# Mutating a minibinder against a TlpA family reductase

The target is a TlpA family protein disulfide reductase from the Bacteroidota/Chlorobiota group.

Target sequence: MNRFYLLALAGLVLAGCQTDASPSADSPLVEVEDATELIDHVIEEGNEITVLNFWATWCGPCRIEFPDLKAFDEEMEGQGVEVRFVSVDDGEMMPQVREFLNEQGVTERSFVSPDNTMLAGQLHPMYGASLPVTFVVDAEGIVRGAHLGVITKDRLAEMVQGVRDGTLDITTQI

Starting binder: REERREKMREFYREYIEKYGDEMRPYLEMLFRYVGGSPEFYGERREFYQQMNPEEQKLFVEMMYDFRRFMRR

Modelled complex:
Amino acid sequence: MNRFYLLALAGLVLAGCQTDASPSADSPLVEVEDATELIDHVIEEGNEITVLNFWATWCGPCRIEFPDLKAFDEEMEGQGVEVRFVSVDDGEMMPQVREFLNEQGVTERSFVSPDNTMLAGQLHPMYGASLPVTFVVDAEGIVRGAHLGVITKDRLAEMVQGVRDGTLDITTQI
Amino acid sequence: REERREKMREFYREYIEKYGDEMRPYLEMLFRYVGGSPEFYGERREFYQQMNPEEQKLFVEMMYDFRRFMRR
Repeated sequence: MNRFYLLALAGLVLAGCQTDASPSADSPLVEVEDATELIDHVIEEGNEITVLNFWATWCGPCRIEFPDLKAFDEEMEGQGVEVRFVSVDDGEMMPQVREFLNEQGVTERSFVSPDNTMLAGQLHPMYGASLPVTFVVDAEGIVRGAHLGVITKDRLAEMVQGVRDGTLDITTQI
Repeated sequence: REERREKMREFYREYIEKYGDEMRPYLEMLFRYVGGSPEFYGERREFYQQMNPEEQKLFVEMMYDFRRFMRR
């Protein structure tokens, strides 16, 4: 059973886990059950564009690309573009997730979907458990761009600009 | 759980009514894997890859329509 569509796993585990969660001093982690809940948070934040980066602590290439994603996020500060990290690590790995995010200087909230390695596949049919994967999502929660594998700051900038210009739109193959 | 299933059935009916019976295999594929285990995602990817580009566009649009519908 996945975290698809709001209900499946959540009730009792969340009630128990909210008291067991040891808050990081710095990086808030928000647990999401599925892509619908993740996108609800994206929409709530109200950014023009949200870059969702799917990663895990066991994913070497994910860790390699992190500085470029952070550099991009810093360059876009105040411009309506935010990067948000989404971990699909097992629930027991949350301390390592927090430690890595703290080491990378991530101070804004991050998302976690424990034991849900297929979360990216809920956003687009070509994606599943392969990491890293990066989505460019608009203010309405629509995935407009996607990139499988290690991404550079320059490539991400091209994708975001293309979404803004209307020259890149995965839903219309532009 | 039962409310979610009813809402999914409502989407199915409205989508068929609006776009026609030819959408049935795509809706059935969507619903088979929406709440399913990871073992079914390979079948969904393979099904998608065998579509022509226009069918692929329509399937992705259907996924977005579904997400918007379920958020209401």

All structures and binding outcomes here are computed predictions, not laboratory measurements.

## Step 1: Y64V+F66M+M70L

Is Y64V+F66M+M70L a predicted gain, loss, or neutral change for binding?

Neutral. These mutations reshape three largely hydrophobic side chains in binder helix 4, but neither version docks convincingly, so there are no contacts to compare. The starting design remains the template, the best design so far.

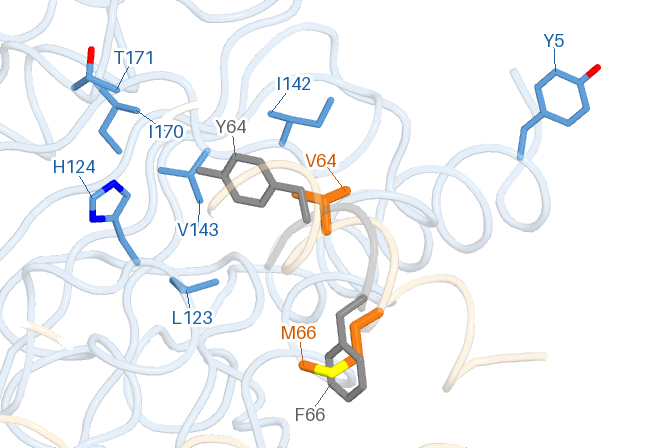
Y64V and F66M are shown with target L123, I142 and V143, with old side chains gray, new ones orange and target residues blue. The close-ups each come from a single predicted structure, whose polar contacts are dashed; a bond that most other predictions lack is treated as absent in the text.

## Step 2: Y33I+Y41L+R44S

Is the binder predicted to bind better with Y33I+Y41L+R44S?

Yes, better, and a credible pose emerges. I33, in binder helix 2, rests against target Q122 and hydrogen-bonds to it through the backbone. In helix 3, L41 covers target M118, G128 and A129, while S44 grazes target P125. Smaller side chains may let the helices settle against this largely nonpolar patch, though no mutation can be credited alone. This becomes the template.

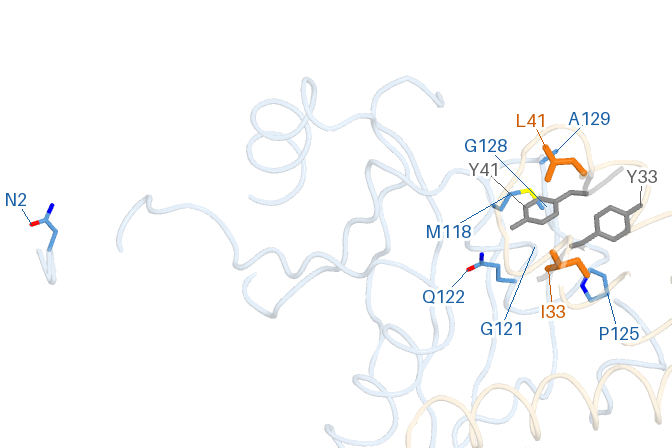
Y41L and Y33I are shown with target M118, Q122, G128 and A129.

## Step 3: L41S+M63K+R67F

Should L41S+M63K+R67F help, hurt, or leave predicted binding unchanged?

It hurts badly, leaving no reliable pose. Serine gives up L41's nonpolar cover of target M118. In binder helix 4, lysine brings charge to where M63 meets target P125, and phenylalanine cannot reproduce R67's hydrogen bond to the target Q122 backbone. Any of these could be responsible.

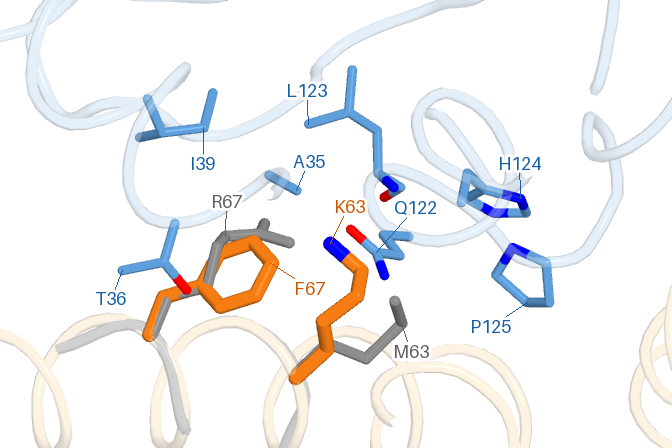
R67F and M63K, laid onto the template's pose, appear with target T36, Q122 and P125.

## Step 4: S44F

Can S44F be regarded as beneficial for predicted target engagement?

No, it is detrimental, and the docking becomes uncertain. The binder's serine only brushes target P125, yet a phenyl ring is not accommodated. Space is probably limited here, which would also fit the undocked start with arginine at this position.

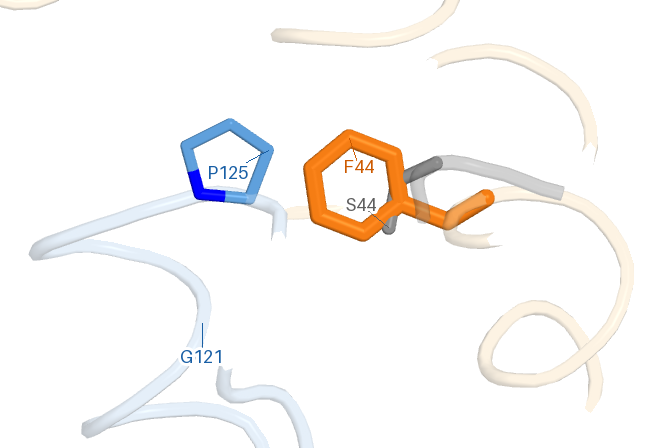
S44F is shown with target G121 and P125.

## Step 5: G36A+Q49E+R67K

Does G36A+Q49E+R67K count as a gain, a loss, or neutral in the prediction?

A large loss, with no dependable pose. Binder G36 lies in a loop skimming target M118 and Q122, and helix 3's Q49 touches target M126. R67 contacts target T36 and the Q122 backbone. Lysine keeps its charge but lacks its reach and branched hydrogen-bonding tip, a plausible but unisolated cause.

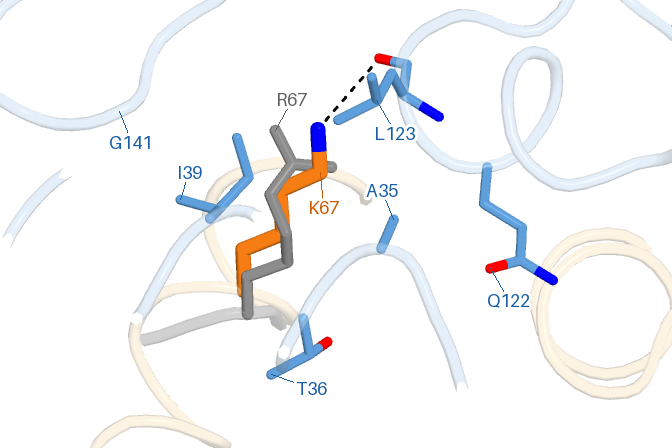
R67K is shown with target A35, T36, I39 and Q122.

## Step 6: R4H+R45K+R71E

Does the modelled binder hold the target better with R4H+R45K+R71E?

No, far worse, and its placement becomes unreliable. In the template, helix 1's R4 forms a salt bridge with target D34, helix 4's R71 forms another with target D40, and helix 3's R45 leans on target M126. Histidine is mostly uncharged and glutamate should repel D40, so the lost bridges are likely suspects.

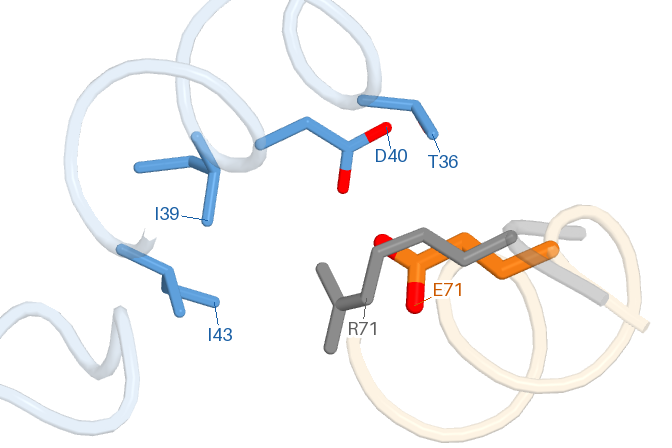
R71E is shown with target T36, I39, D40 and I43.

## Step 7: G36H+R67S+R71K

Is G36H+R67S+R71K expected to help, hurt, or be neutral for binding?

It hurts greatly, and no clear pose survives. Binder K71 could still attract target D40, but S67 is probably too short to reach the target Q122 backbone, and H36 may crowd the binder loop. Their effects cannot be separated.

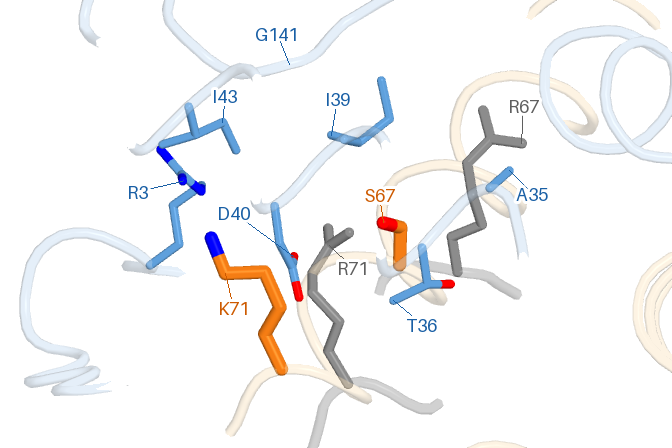
R67S and R71K are shown with target T36, I39, D40 and I43.

## Step 8: K57N

Is K57N beneficial for computed engagement of the target?

No, it is detrimental, and the pose becomes doubtful. K57, in binder helix 4, makes only glancing contact with target T171, too little to explain the result. Asparagine's weaker helix preference might contribute.

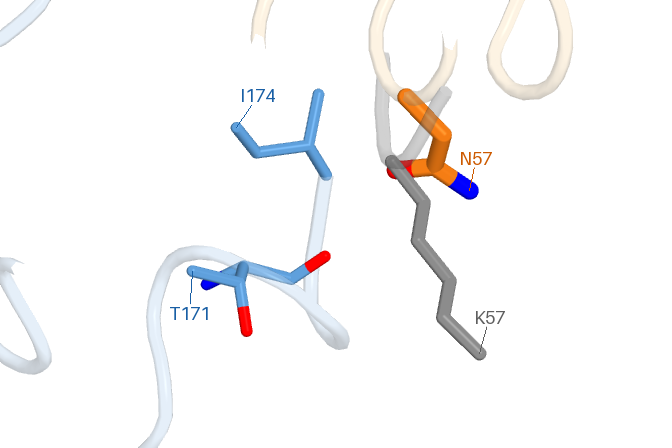
K57N is shown with target T171 and I174.

## Step 9: Y64N

How should Y64N be labelled for predicted binding: gain, loss, or neutral?

A large gain. In binder helix 4, Y64 lies against target I142 and hydrogen-bonds to the target V143 backbone. Asparagine keeps the I142 contact and loses the bond, while binder K57 settles onto target T171. Shedding the ring may let the helix sit better against the target loop, outweighing one hydrogen bond. Y64N enters the template.

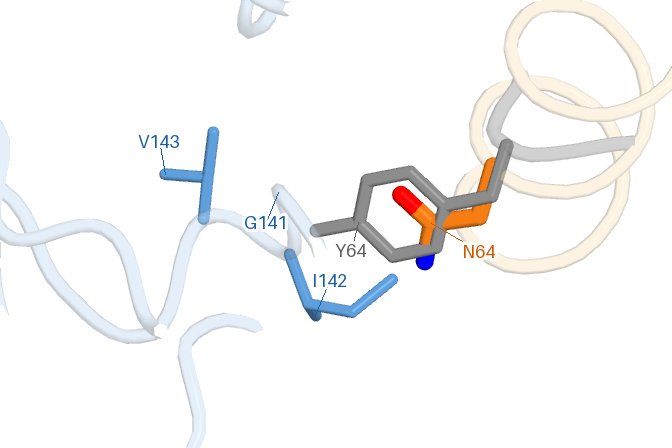
Y64N is shown with target G141, I142 and V143.

## Step 10: P38H+F40M+F66I

Does P38H+F40M+F66I give better predicted binding?

No, far worse, with no trustworthy docking. In binder helix 3, P38 just reaches target T117 and M118, and F40 has no lasting target contact. Helix 4's F66 grazes target T36. Such light contacts explain little; the binder's own fold may be disturbed.

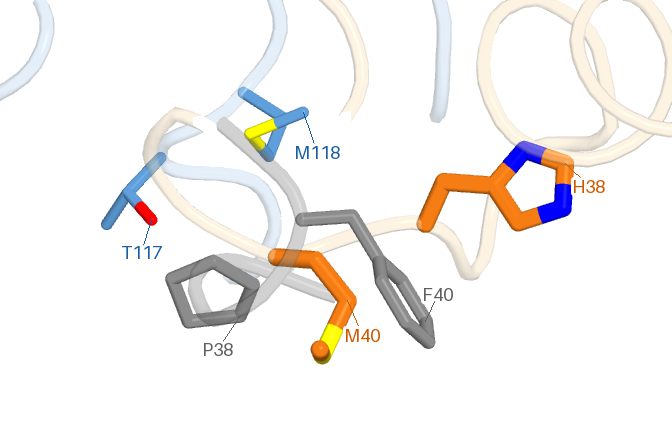
P38H and F40M, laid onto the template's pose, appear with target T117 and M118.

## Step 11: E61D

Does E61D help, hurt, or make no difference to modelled binding?

It makes little difference. Neither acid at this binder helix 4 position contacts the target consistently. Binder K57 loses its hold on target T171, suggesting that this contact is dispensable. The template keeps E61.

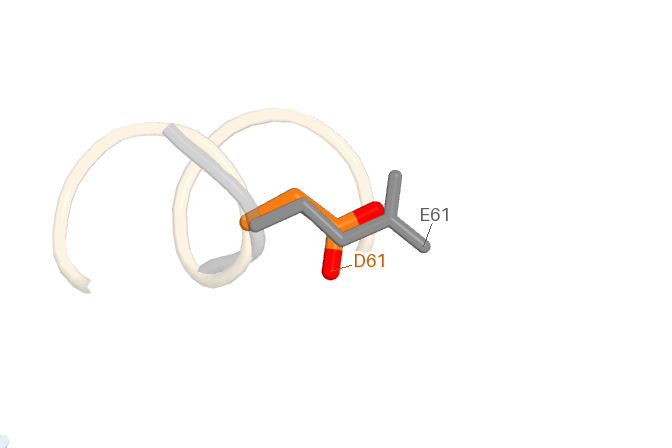
E61D is shown with no target residue close enough to draw.

## Step 12: F59L+N64S+R71H

Would the prediction class F59L+N64S+R71H as beneficial for engagement?

No, it is strongly detrimental, although the binder still docks. Three helix 4 contacts thin out: L59 scarcely reaches target P125, S64 scarcely reaches target I142, and H71 trades the target D40 salt bridge for a hydrogen bond and loses target I43. Binder P38 gains contact with target M118, apparently too little to compensate. Smaller is not always better.

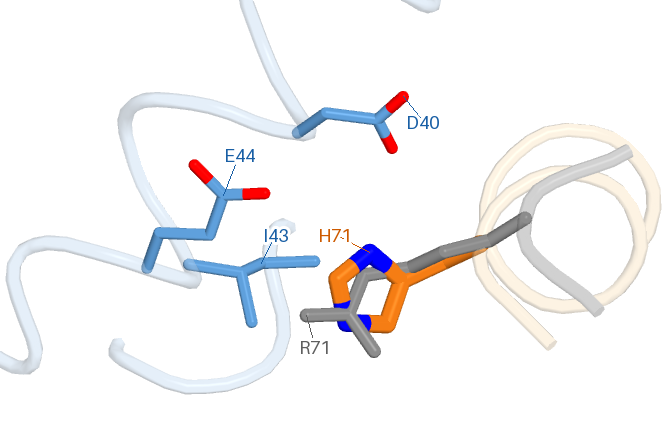
R71H is shown with target D40, I43 and E44.

## Step 13: V34Y+R45K+E55Q

Is V34Y+R45K+E55Q a gain, a loss, or neutral for computed binding?

A gain. In binder helix 2, V34 offers only a backbone hydrogen bond to target Q122. Tyrosine spreads across target D34, A35, T36 and Q122 and bonds to the Q122 backbone. Binder R4 and F66 also engage target T36. K45 retains the target M126 contact, and position 55 in helix 4 stays off the interface. Y34 is the likeliest contributor, though it is not tested alone. All three join the template.

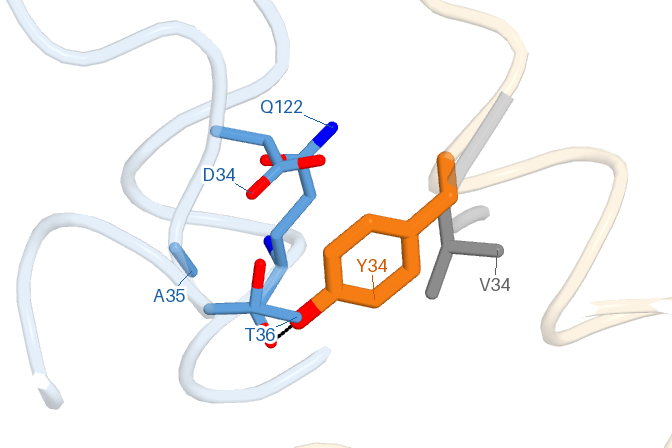
V34Y is shown with target D34, A35, T36 and Q122.

## Step 14: G36R+L41Y+R67Y

Is the binder expected to bind better with G36R+L41Y+R67Y?

No, worse, despite several new contacts. Binder R36 reaches target N116. Y41 hydrogen-bonds to target T117 but leaves G128, and Y67 bonds to the target Q122 and L123 backbones but leaves A35. Binder Y34 also loses target A35, and M63 shifts from target Q122 to L123. The added bulk may displace well-fitted neighbors.

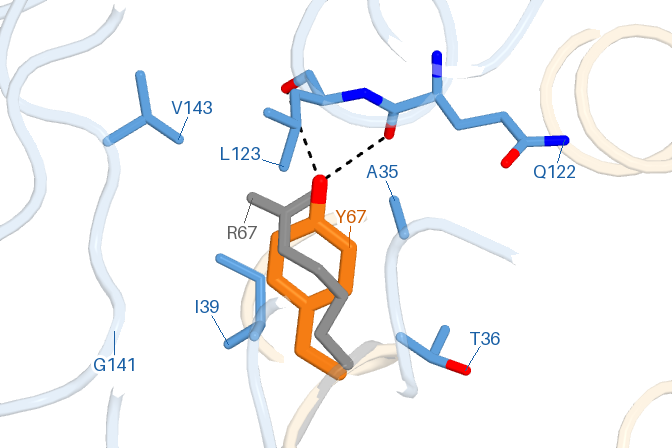
R67Y is shown with target A35, T36, I39, Q122 and L123.

## Step 15: E3T

How does E3T rate for predicted binding: helpful, harmful, or neutral?

Neutral. Neither residue at this binder helix 1 position keeps contact with the target, which probably explains the indifference. The template retains E3.

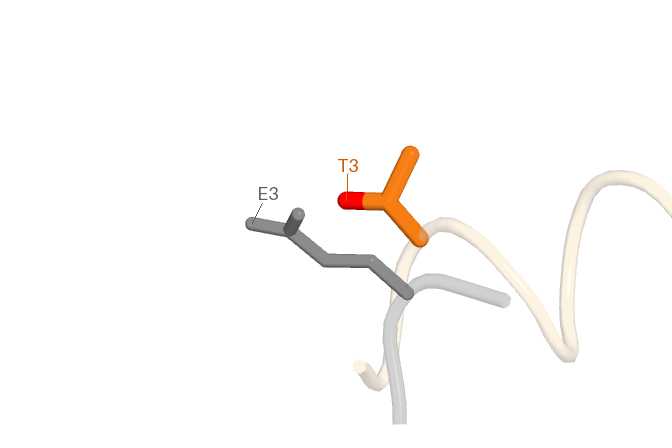
E3T is shown with no target residue within drawing range.

## Step 16: P38N+S44F+R71E

Can P38N+S44F+R71E be considered beneficial for modelled engagement?

No, it is highly detrimental, and the pose is no longer credible. Binder P38 only skims target T117. S44F is already unfavorable alone, and R71E puts an acid where arginine pairs with target D40 and rests on I43. Crowding and repulsion may combine.

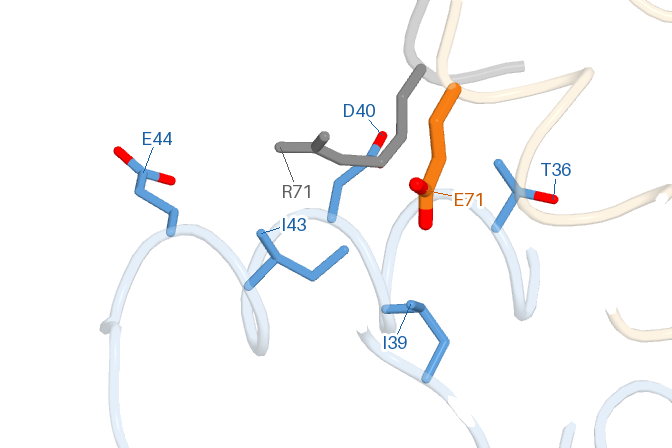
R71E is shown with target I39, D40, I43 and E44.

## The resulting design

The best design is the step 13 template, carrying Y33I+V34Y+Y41L+R44S+R45K+E55Q+Y64N. It is predicted to bind far better than the start, through a confidently modelled interface.

Final binder: REERREKMREFYREYIEKYGDEMRPYLEMLFRIYGGSPEFLGESKEFYQQMNPEQQKLFVEMMNDFRRFMRR

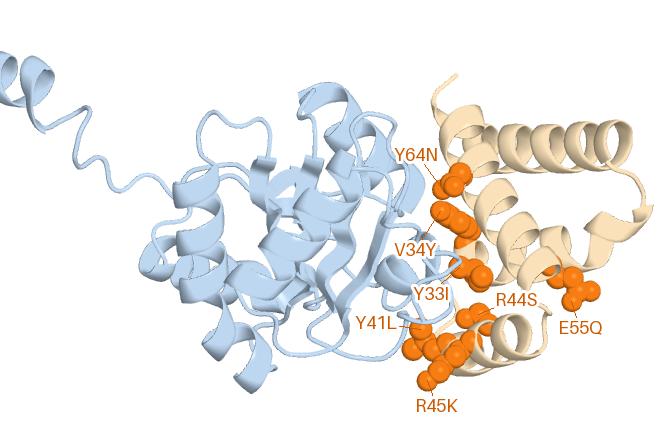
The whole complex shows the target in pale blue, the binder in pale orange, and side chains differing from the start as orange spheres.

## What the target wants

The predictions favor arginines along the target's acidic stretch: binder R4 pairs with target E33, D34 and E37, and binder R71 with target D40. Binder R67 links target A35, T36 and I39 to the Q122 backbone. Every variant replacing these arginines fares worse, though each carries other mutations too.

Around target Q122 and T36, the models favor hydrophobic and aromatic side chains, supplied by binder I33, Y34, M63, F66 and M70. Binder L41 covers target M118 and G128. The target's H124–M126 loop suits the rings of binder Y48 and F59, supported by K45 and Q49. Binder V60 meets target T171, and a compact N64 suits target I142 better than tyrosine does.

The predictions argue against bulk at binder position 44, asparagine at 57 and, less directly, an acid at 71 or replacing G36 or P38. They favor a close fit over simply adding hydrogen bonds.